Antibody variants against Bacillus subtilis YpzA

How does an antibody grip a helical surface where acidic side chains crowd around small nonpolar patches? Covering the patches is favorable, but pulling the neighboring carboxylates out of water is costly unless they find polar partners. This site on YpzA, an uncharacterized Bacillus subtilis protein, poses that problem.

Target sequence: MTSEFHNEDQTGFTDKRQLELAVETAQKTTGAATRGQSKTLVDSAYQAIEDARELSQSEELAALDDPEFVKQQQQLLDDSEHQLDEFKE

Starting antibody Fv: VH: EVQLVQSGAEVKKPGESLKISCKGSGYTLSLSYIGWVRQMPGKGLEWMGYILMFNSKARYSEKFKVQVTISADKSISTAYLQWSSLKASDTAMYYCARLVYIEVSVPTMDVWGQGTLVTVSS VL: DIVMTQTPLSLSVTPGQPASISCRSSQSLEFEDLPPALHWYLQKPGQSPQLLIYEASNRASGVPDRFSGSGSGTDFTLKISRVEAEDVGVYYCMQNLALPQTFGQGTKVEIK

In silico complex, binder last:
Amino acid sequence: MTSEFHNEDQTGFTDKRQLELAVETAQKTTGAATRGQSKTLVDSAYQAIEDARELSQSEELAALDDPEFVKQQQQLLDDSEHQLDEFKE
Amino acid sequence: EVQLVQSGAEVKKPGESLKISCKGSGYTLSLSYIGWVRQMPGKGLEWMGYILMFNSKARYSEKFKVQVTISADKSISTAYLQWSSLKASDTAMYYCARLVYIEVSVPTMDVWGQGTLVTVSS
Amino acid sequence: DIVMTQTPLSLSVTPGQPASISCRSSQSLEFEDLPPALHWYLQKPGQSPQLLIYEASNRASGVPDRFSGSGSGTDFTLKISRVEAEDVGVYYCMQNLALPQTFGQGTKVEIK
Repeated sequence: MTSEFHNEDQTGFTDKRQLELAVETAQKTTGAATRGQSKTLVDSAYQAIEDARELSQSEELAALDDPEFVKQQQQLLDDSEHQLDEFKE
Repeated sequence: EVQLVQSGAEVKKPGESLKISCKGSGYTLSLSYIGWVRQMPGKGLEWMGYILMFNSKARYSEKFKVQVTISADKSISTAYLQWSSLKASDTAMYYCARLVYIEVSVPTMDVWGQGTLVTVSS
Repeated sequence: DIVMTQTPLSLSVTPGQPASISCRSSQSLEFEDLPPALHWYLQKPGQSPQLLIYEASNRASGVPDRFSGSGSGTDFTLKISRVEAEDVGVYYCMQNLALPQTFGQGTKVEIK
């Protein structure tokens, strides 16, 4: 096997990368919702933020030797949530 | 090799309970979801809901919210789909799938189980 | 819910000829040049679905070059440049931008 995924699953995903993508997805969905899409997109954006925040609190990520990474991701989620809250009001 | 292996086919009567399983193997990723998809005979695919394996929090589409229970046991990498009282209309193929973030996008079903056929008849 | 509408629902193709399947969403799946939340699955006869194309245009691992995806906004297309016998099955588009995630009705591809 010449894959760059030695010691990872065969799909190449890591928990750290999952959090990064989850947060970017929350940001993307928040942007879509605030552009005047349906109320369904607002609910989806809050759910995406909640899902990403749940990932950010995992014991697997806490075991990483990079606490600043998790903190930065949580701040991005806070920014997205604030954006949605202002849009809804 | 990443695999999802589902429990075997079931033949049940209306009113009976049922719990089918989906066991993941071949990956160490902890932050992943298992989703469930229904395919009624001769019909297309319907999203039912998903569960975050790490904390066993499940989310349901509104259609299925009161019809089924999604649960997990992360210690054996297994997700479950459960009915408390089956109806003939529950006859279908049920697939599990792993959901992961592939790129900058919402989670995508990248690996599917082989399916569990549930037949409910009197 | 975002409604996904596929056309045609059935397609009979001579081996070696191209095939094209359209998928239309009830609202835009694309924002600020970001990849659309639109994916294609193939369910071969007697098999589970498998991911074919993600984010409208990216082939999943192991998918042959004859498969390509394109589109933007609400209109998306899956093309098979030369259909082979192993390509028969039902093709589904799916959006995961909004909850609940939803599939198109499916397009059955057969060899004539």

All structures are computed, and effects on binding are estimated by a model rather than measured. Numbering is sequential along each chain, with antibody residues marked heavy or light. Each mutant is made from the template, the best design so far, and compared with it.

1. Q: What does heavy I102L + light A60F do?

A: Predicted binding stays about the same, so the template stands. Heavy L102 settles against target F13 and makes a backbone hydrogen bond with target N7, while light F60 reaches target H6. Heavy S30 and L31 lose their backbone hydrogen bonds to target D15, which may offset the gains.

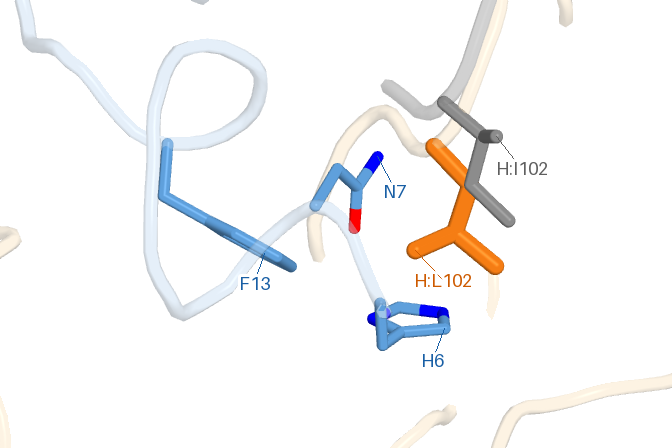
Heavy I102L near target H6, N7 and F13, with the old side chain gray, the new one orange and target residues blue. In every panel, a dashed line is a polar contact in that particular model; the text follows the consensus of the predictions, so the two can differ.

2. Q: How does heavy L31Y + light F31L fare?

A: This mutant is expected to be a weaker binder and is set aside. Heavy L31 rests against target D15, L55 and L61, whereas tyrosine leaves the leucines for target F13, T14, D15 and Q18. Light L31 gains contact with target A32 and L41, but heavy L29 loses its hold, perhaps displaced by the tyrosine ring.

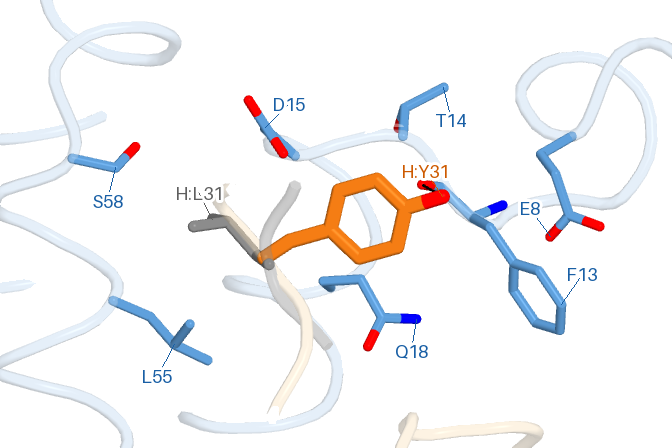
Heavy L31Y with target F13, T14, D15, Q18 and L55.

3. Q: What comes of heavy S30T + heavy I102L + heavy D110I + light L99T?

A: Expected binding hardly changes, and the template stays. Heavy T30 adds a hydrogen bond to target D15, heavy L102 and I110 reach target F5, and light T99 keeps contact with target Q47. Against that, heavy R59 loses its salt bridge to target E54.

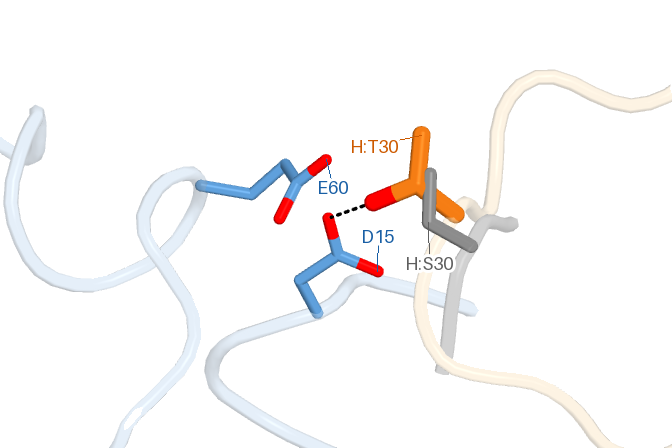
Heavy S30T beside target D15 and E60.

4. Q: What about heavy L31S + heavy Y33F?

A: A slightly stronger binder is expected, and it becomes the template. Heavy S31 trades leucine's nonpolar contacts for a side-chain hydrogen bond to target D15. Heavy F33, lacking tyrosine's hydroxyl, sits more snugly against target D51 and L55. Either mutation could account for the gain.

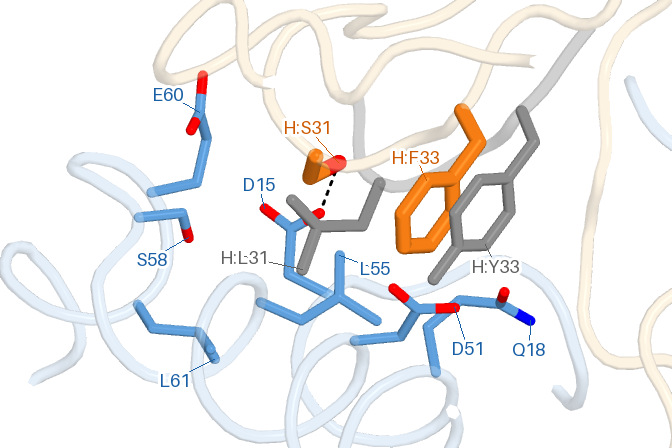
Heavy L31S + heavy Y33F among target D15, D51, L55 and L61.

5. Q: How does heavy Y101L + light E32V compare?

A: It is expected to be a far weaker binder and is dropped. Heavy Y101 spans target Q18, L21, A22 and T25, with a backbone hydrogen bond to Q18. Leucine retains only target L21 and A22, and the antibody shifts. Light position 32 merely grazes the target before and after, so the lost ring is the likelier cause, though the mutations are not tested separately.

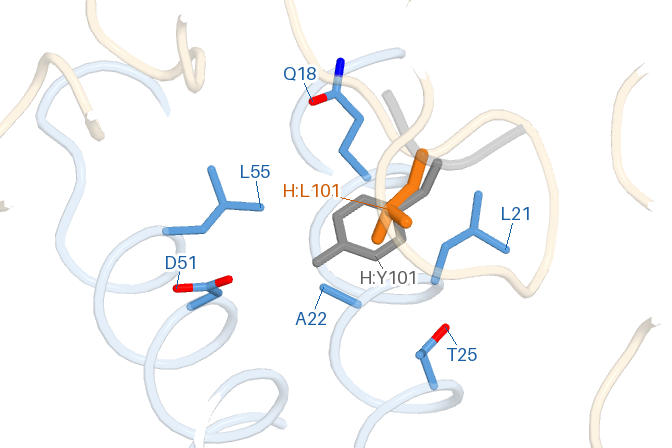
Heavy Y101L with target Q18, L21, A22 and T25.

6. Q: What is the effect of heavy R59Q + heavy E103L?

A: The model predicts a comparable binder, leaving the template in place. Heavy Q59 replaces arginine's salt bridges to target E50 and D51 with a hydrogen bond to E50, and the antibody repositions. Heavy position 103 still only brushes target L21. A neutral hydrogen-bond donor may suffice beside these acids.

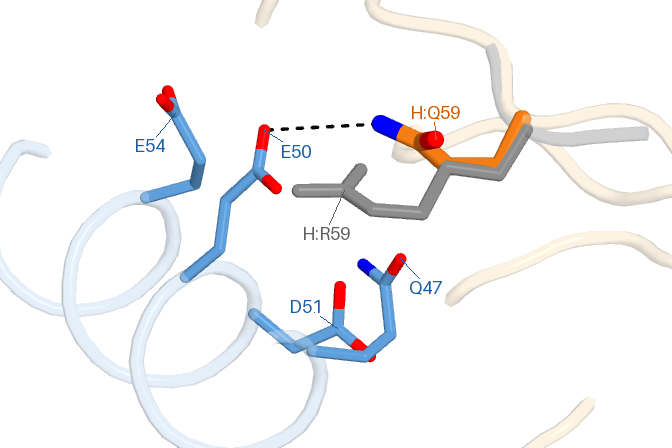
Heavy R59Q facing target Q47, E50, D51 and E54.

7. Q: And heavy R59H + light F31L?

A: No real change in binding is expected, and neither mutation is kept. Heavy H59 gives up the salt bridges but hydrogen-bonds to target Q47 and E54, again suggesting that polar contacts can stand in for charge. Light L31 keeps phenylalanine's contacts with target A32 and L41 but loses G36.

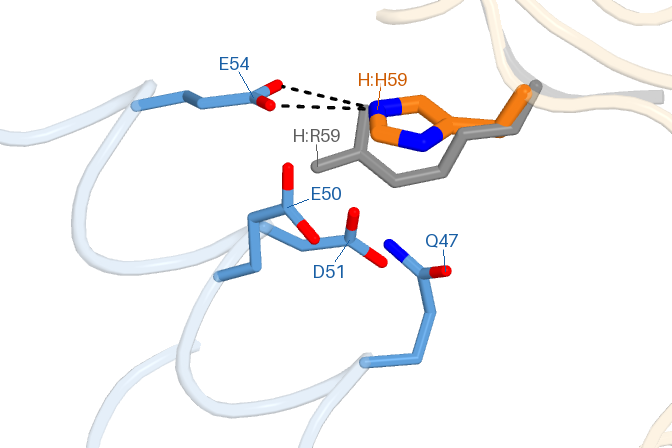
Heavy R59H facing target Q47, E50, D51 and E54.

8. Q: What happens with heavy D110W + heavy V111S?

A: The mutant is expected to bind about as well as the template, which remains. Heavy W110 leans on target F13, which aspartate only skims, while heavy position 111 has no lasting contact either way. Heavy R59 loses its salt bridge to target E50, possibly cancelling any aromatic gain.

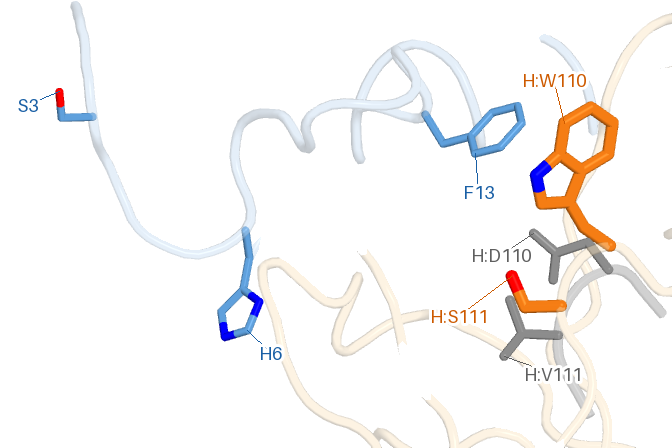
Heavy D110W + heavy V111S with target S3, H6 and F13.

9. Q: Where does heavy S30T + heavy S31L lead?

A: This mutant is expected to be a stronger binder and takes over as template. Heavy position 30 switches its hydrogen bonding from target E60 to D15, using both backbone and side chain. The restored heavy L31 covers target D15, L55, E60 and L61, and heavy framework residue K74 pairs with target E60. The combination plausibly works by satisfying the aspartate while shielding the nearby leucines.

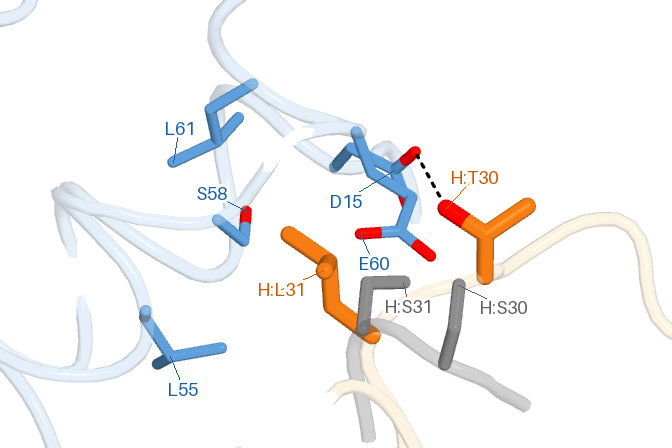
Heavy S30T + heavy S31L among target D15, L55, E60 and L61.

10. Q: What does heavy T28K + heavy F33Y + heavy F54S + heavy V106F do?

A: The result is expected to be a slightly stronger binder, and all four mutations carry forward. Heavy F106 reaches target S44 and A48, where valine only grazes T25. Heavy K28 stays peripheral, while heavy Y33 and S54 loosen contact around target L55. The added ring, or new salt bridges from heavy R59 and K74 to target E54 and E59 respectively, may outweigh those losses.

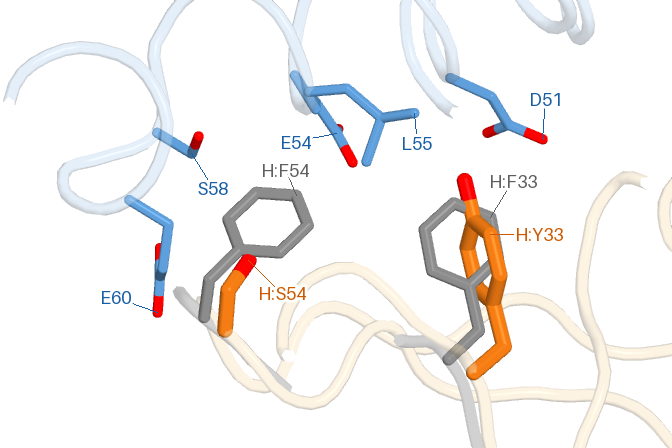
Heavy F54S + heavy F33Y near target D51, E54, L55 and S58.

11. Q: How does heavy K28T + heavy P107G fare?

A: Predicted affinity is essentially level, so the template holds. Heavy position 28 only skirts target E8 with either side chain, and heavy position 107 forms no stable contact, consistent with a minor role for both.

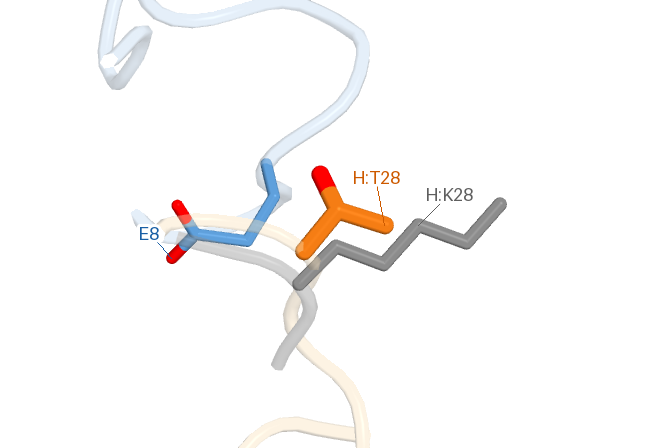
Heavy K28T near target E8.

12. Q: What about heavy V104N + light A98Y?

A: A similar binder is expected, and the template is retained. Heavy V104 lies against target E24, T25 and K28, which asparagine meets only loosely. Light Y98 reaches beyond alanine to rest on target T40 and L41, so loss and gain may balance.

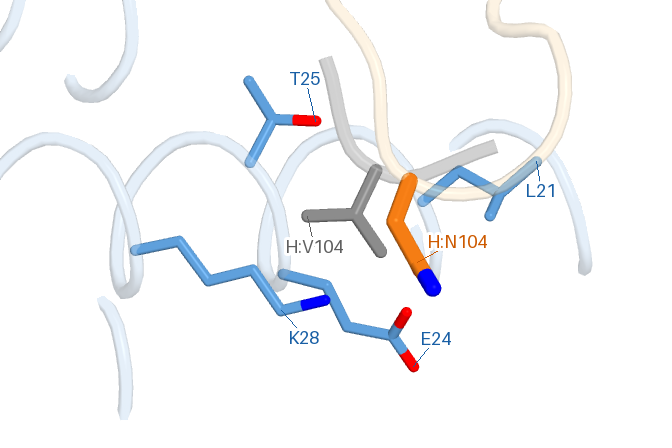
Heavy V104N with target L21, E24, T25 and K28.

13. Q: What comes of light F31V + light L34I?

A: It is expected to be a slightly stronger binder and becomes the template. Light V31 keeps target T29 but gives up K28 and A32, while light I34 adds target T25 to its K28 contact. The antibody shifts, and light Q27 hydrogen-bonds to target T40. Compact branched side chains may suit this helix, although the contacts alone do not clearly explain the gain.

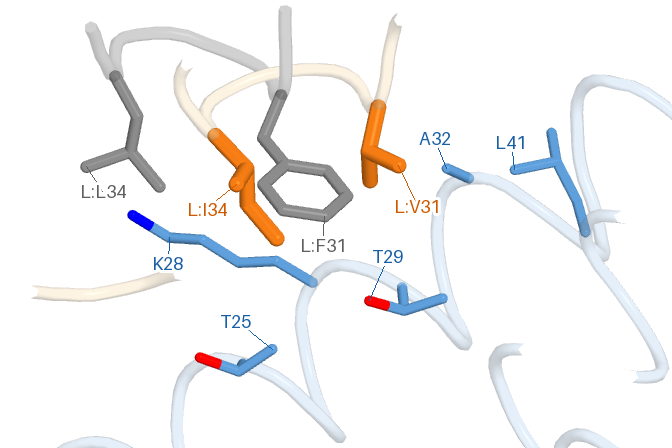
Light F31V + light L34I alongside target T25, K28, T29 and A32.

14. Q: How does heavy I102L + light L97S compare?

A: Modelled binding is about equal, and the template stays. Heavy L102 draws closer to target F13, again without a net benefit. Light S97 loses contact with target T40 but preserves the backbone hydrogen bond to target S44, which needs no particular side chain.

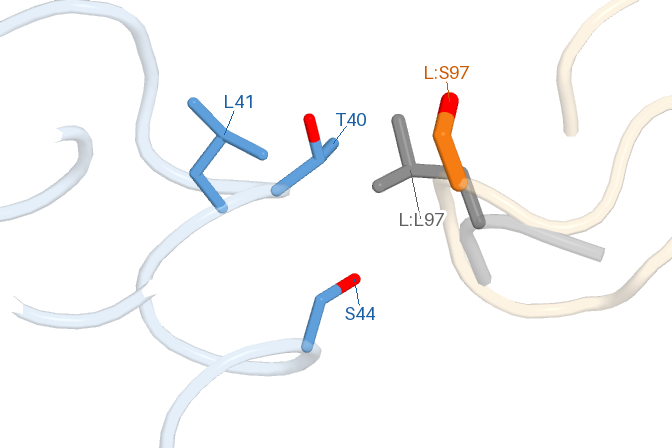
Light L97S near target T40, L41 and S44.

15. Q: What happens with heavy T30Y + light E32Q?

A: This mutant is expected to be neither a stronger nor a weaker binder, and it is not adopted. Heavy Y30 loses threonine's side-chain hydrogen bond to target D15 but keeps the backbone one. Light Q32 turns the salt bridge with target R35 into a hydrogen bond, so both target charges still have partners.

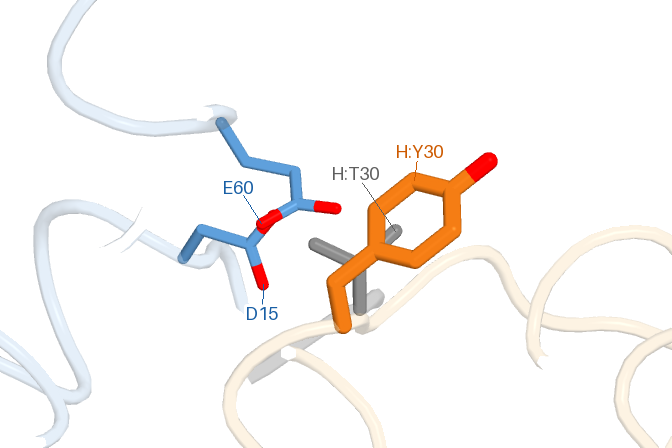
Heavy T30Y beside target D15 and E60.

The best design overall is mutant 13, expected to be a far stronger binder than the start. It differs by T28K + S30T + F54S + V106F in the heavy chain and F31V + L34I in the light chain.

Final sequence: VH: EVQLVQSGAEVKKPGESLKISCKGSGYKLTLSYIGWVRQMPGKGLEWMGYILMSNSKARYSEKFKVQVTISADKSISTAYLQWSSLKASDTAMYYCARLVYIEVSFPTMDVWGQGTLVTVSS VL: DIVMTQTPLSLSVTPGQPASISCRSSQSLEVEDIPPALHWYLQKPGQSPQLLIYEASNRASGVPDRFSGSGSGTDFTLKISRVEAEDVGVYYCMQNLALPQTFGQGTKVEIK

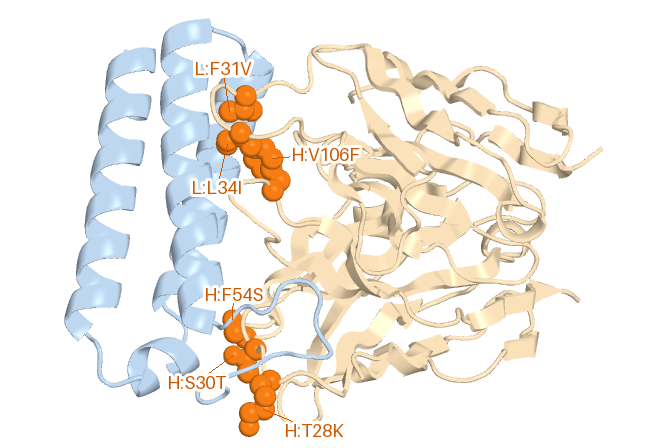
The final complex, with the target pale blue, the antibody pale orange and side chains that differ from the start as orange spheres.

What does YpzA want from a binder? The predictions favor a first heavy-chain loop that hydrogen-bonds to target D15 while covering target L55 and L61, as heavy T30 and L31 do, with heavy L29 alongside. They also favor tyrosine at heavy 101 over target Q18, L21 and A22. Nonpolar heavy V104 and F106 and light V31 and I34 cover the helix around target T25 and T29, though their individual contributions are unresolved.

Opposite the acids from target E50 to E60, the favored design places heavy Y50, K57, R59 and K74, with neutral polar residues apparently tolerated at heavy 59. Extra contact around target F5, H6 and F13 brings no predicted net gain. The changes to avoid, each seen only alongside another mutation, are a bulky tyrosine at heavy 31 and, above all, leucine in place of the ring at heavy 101.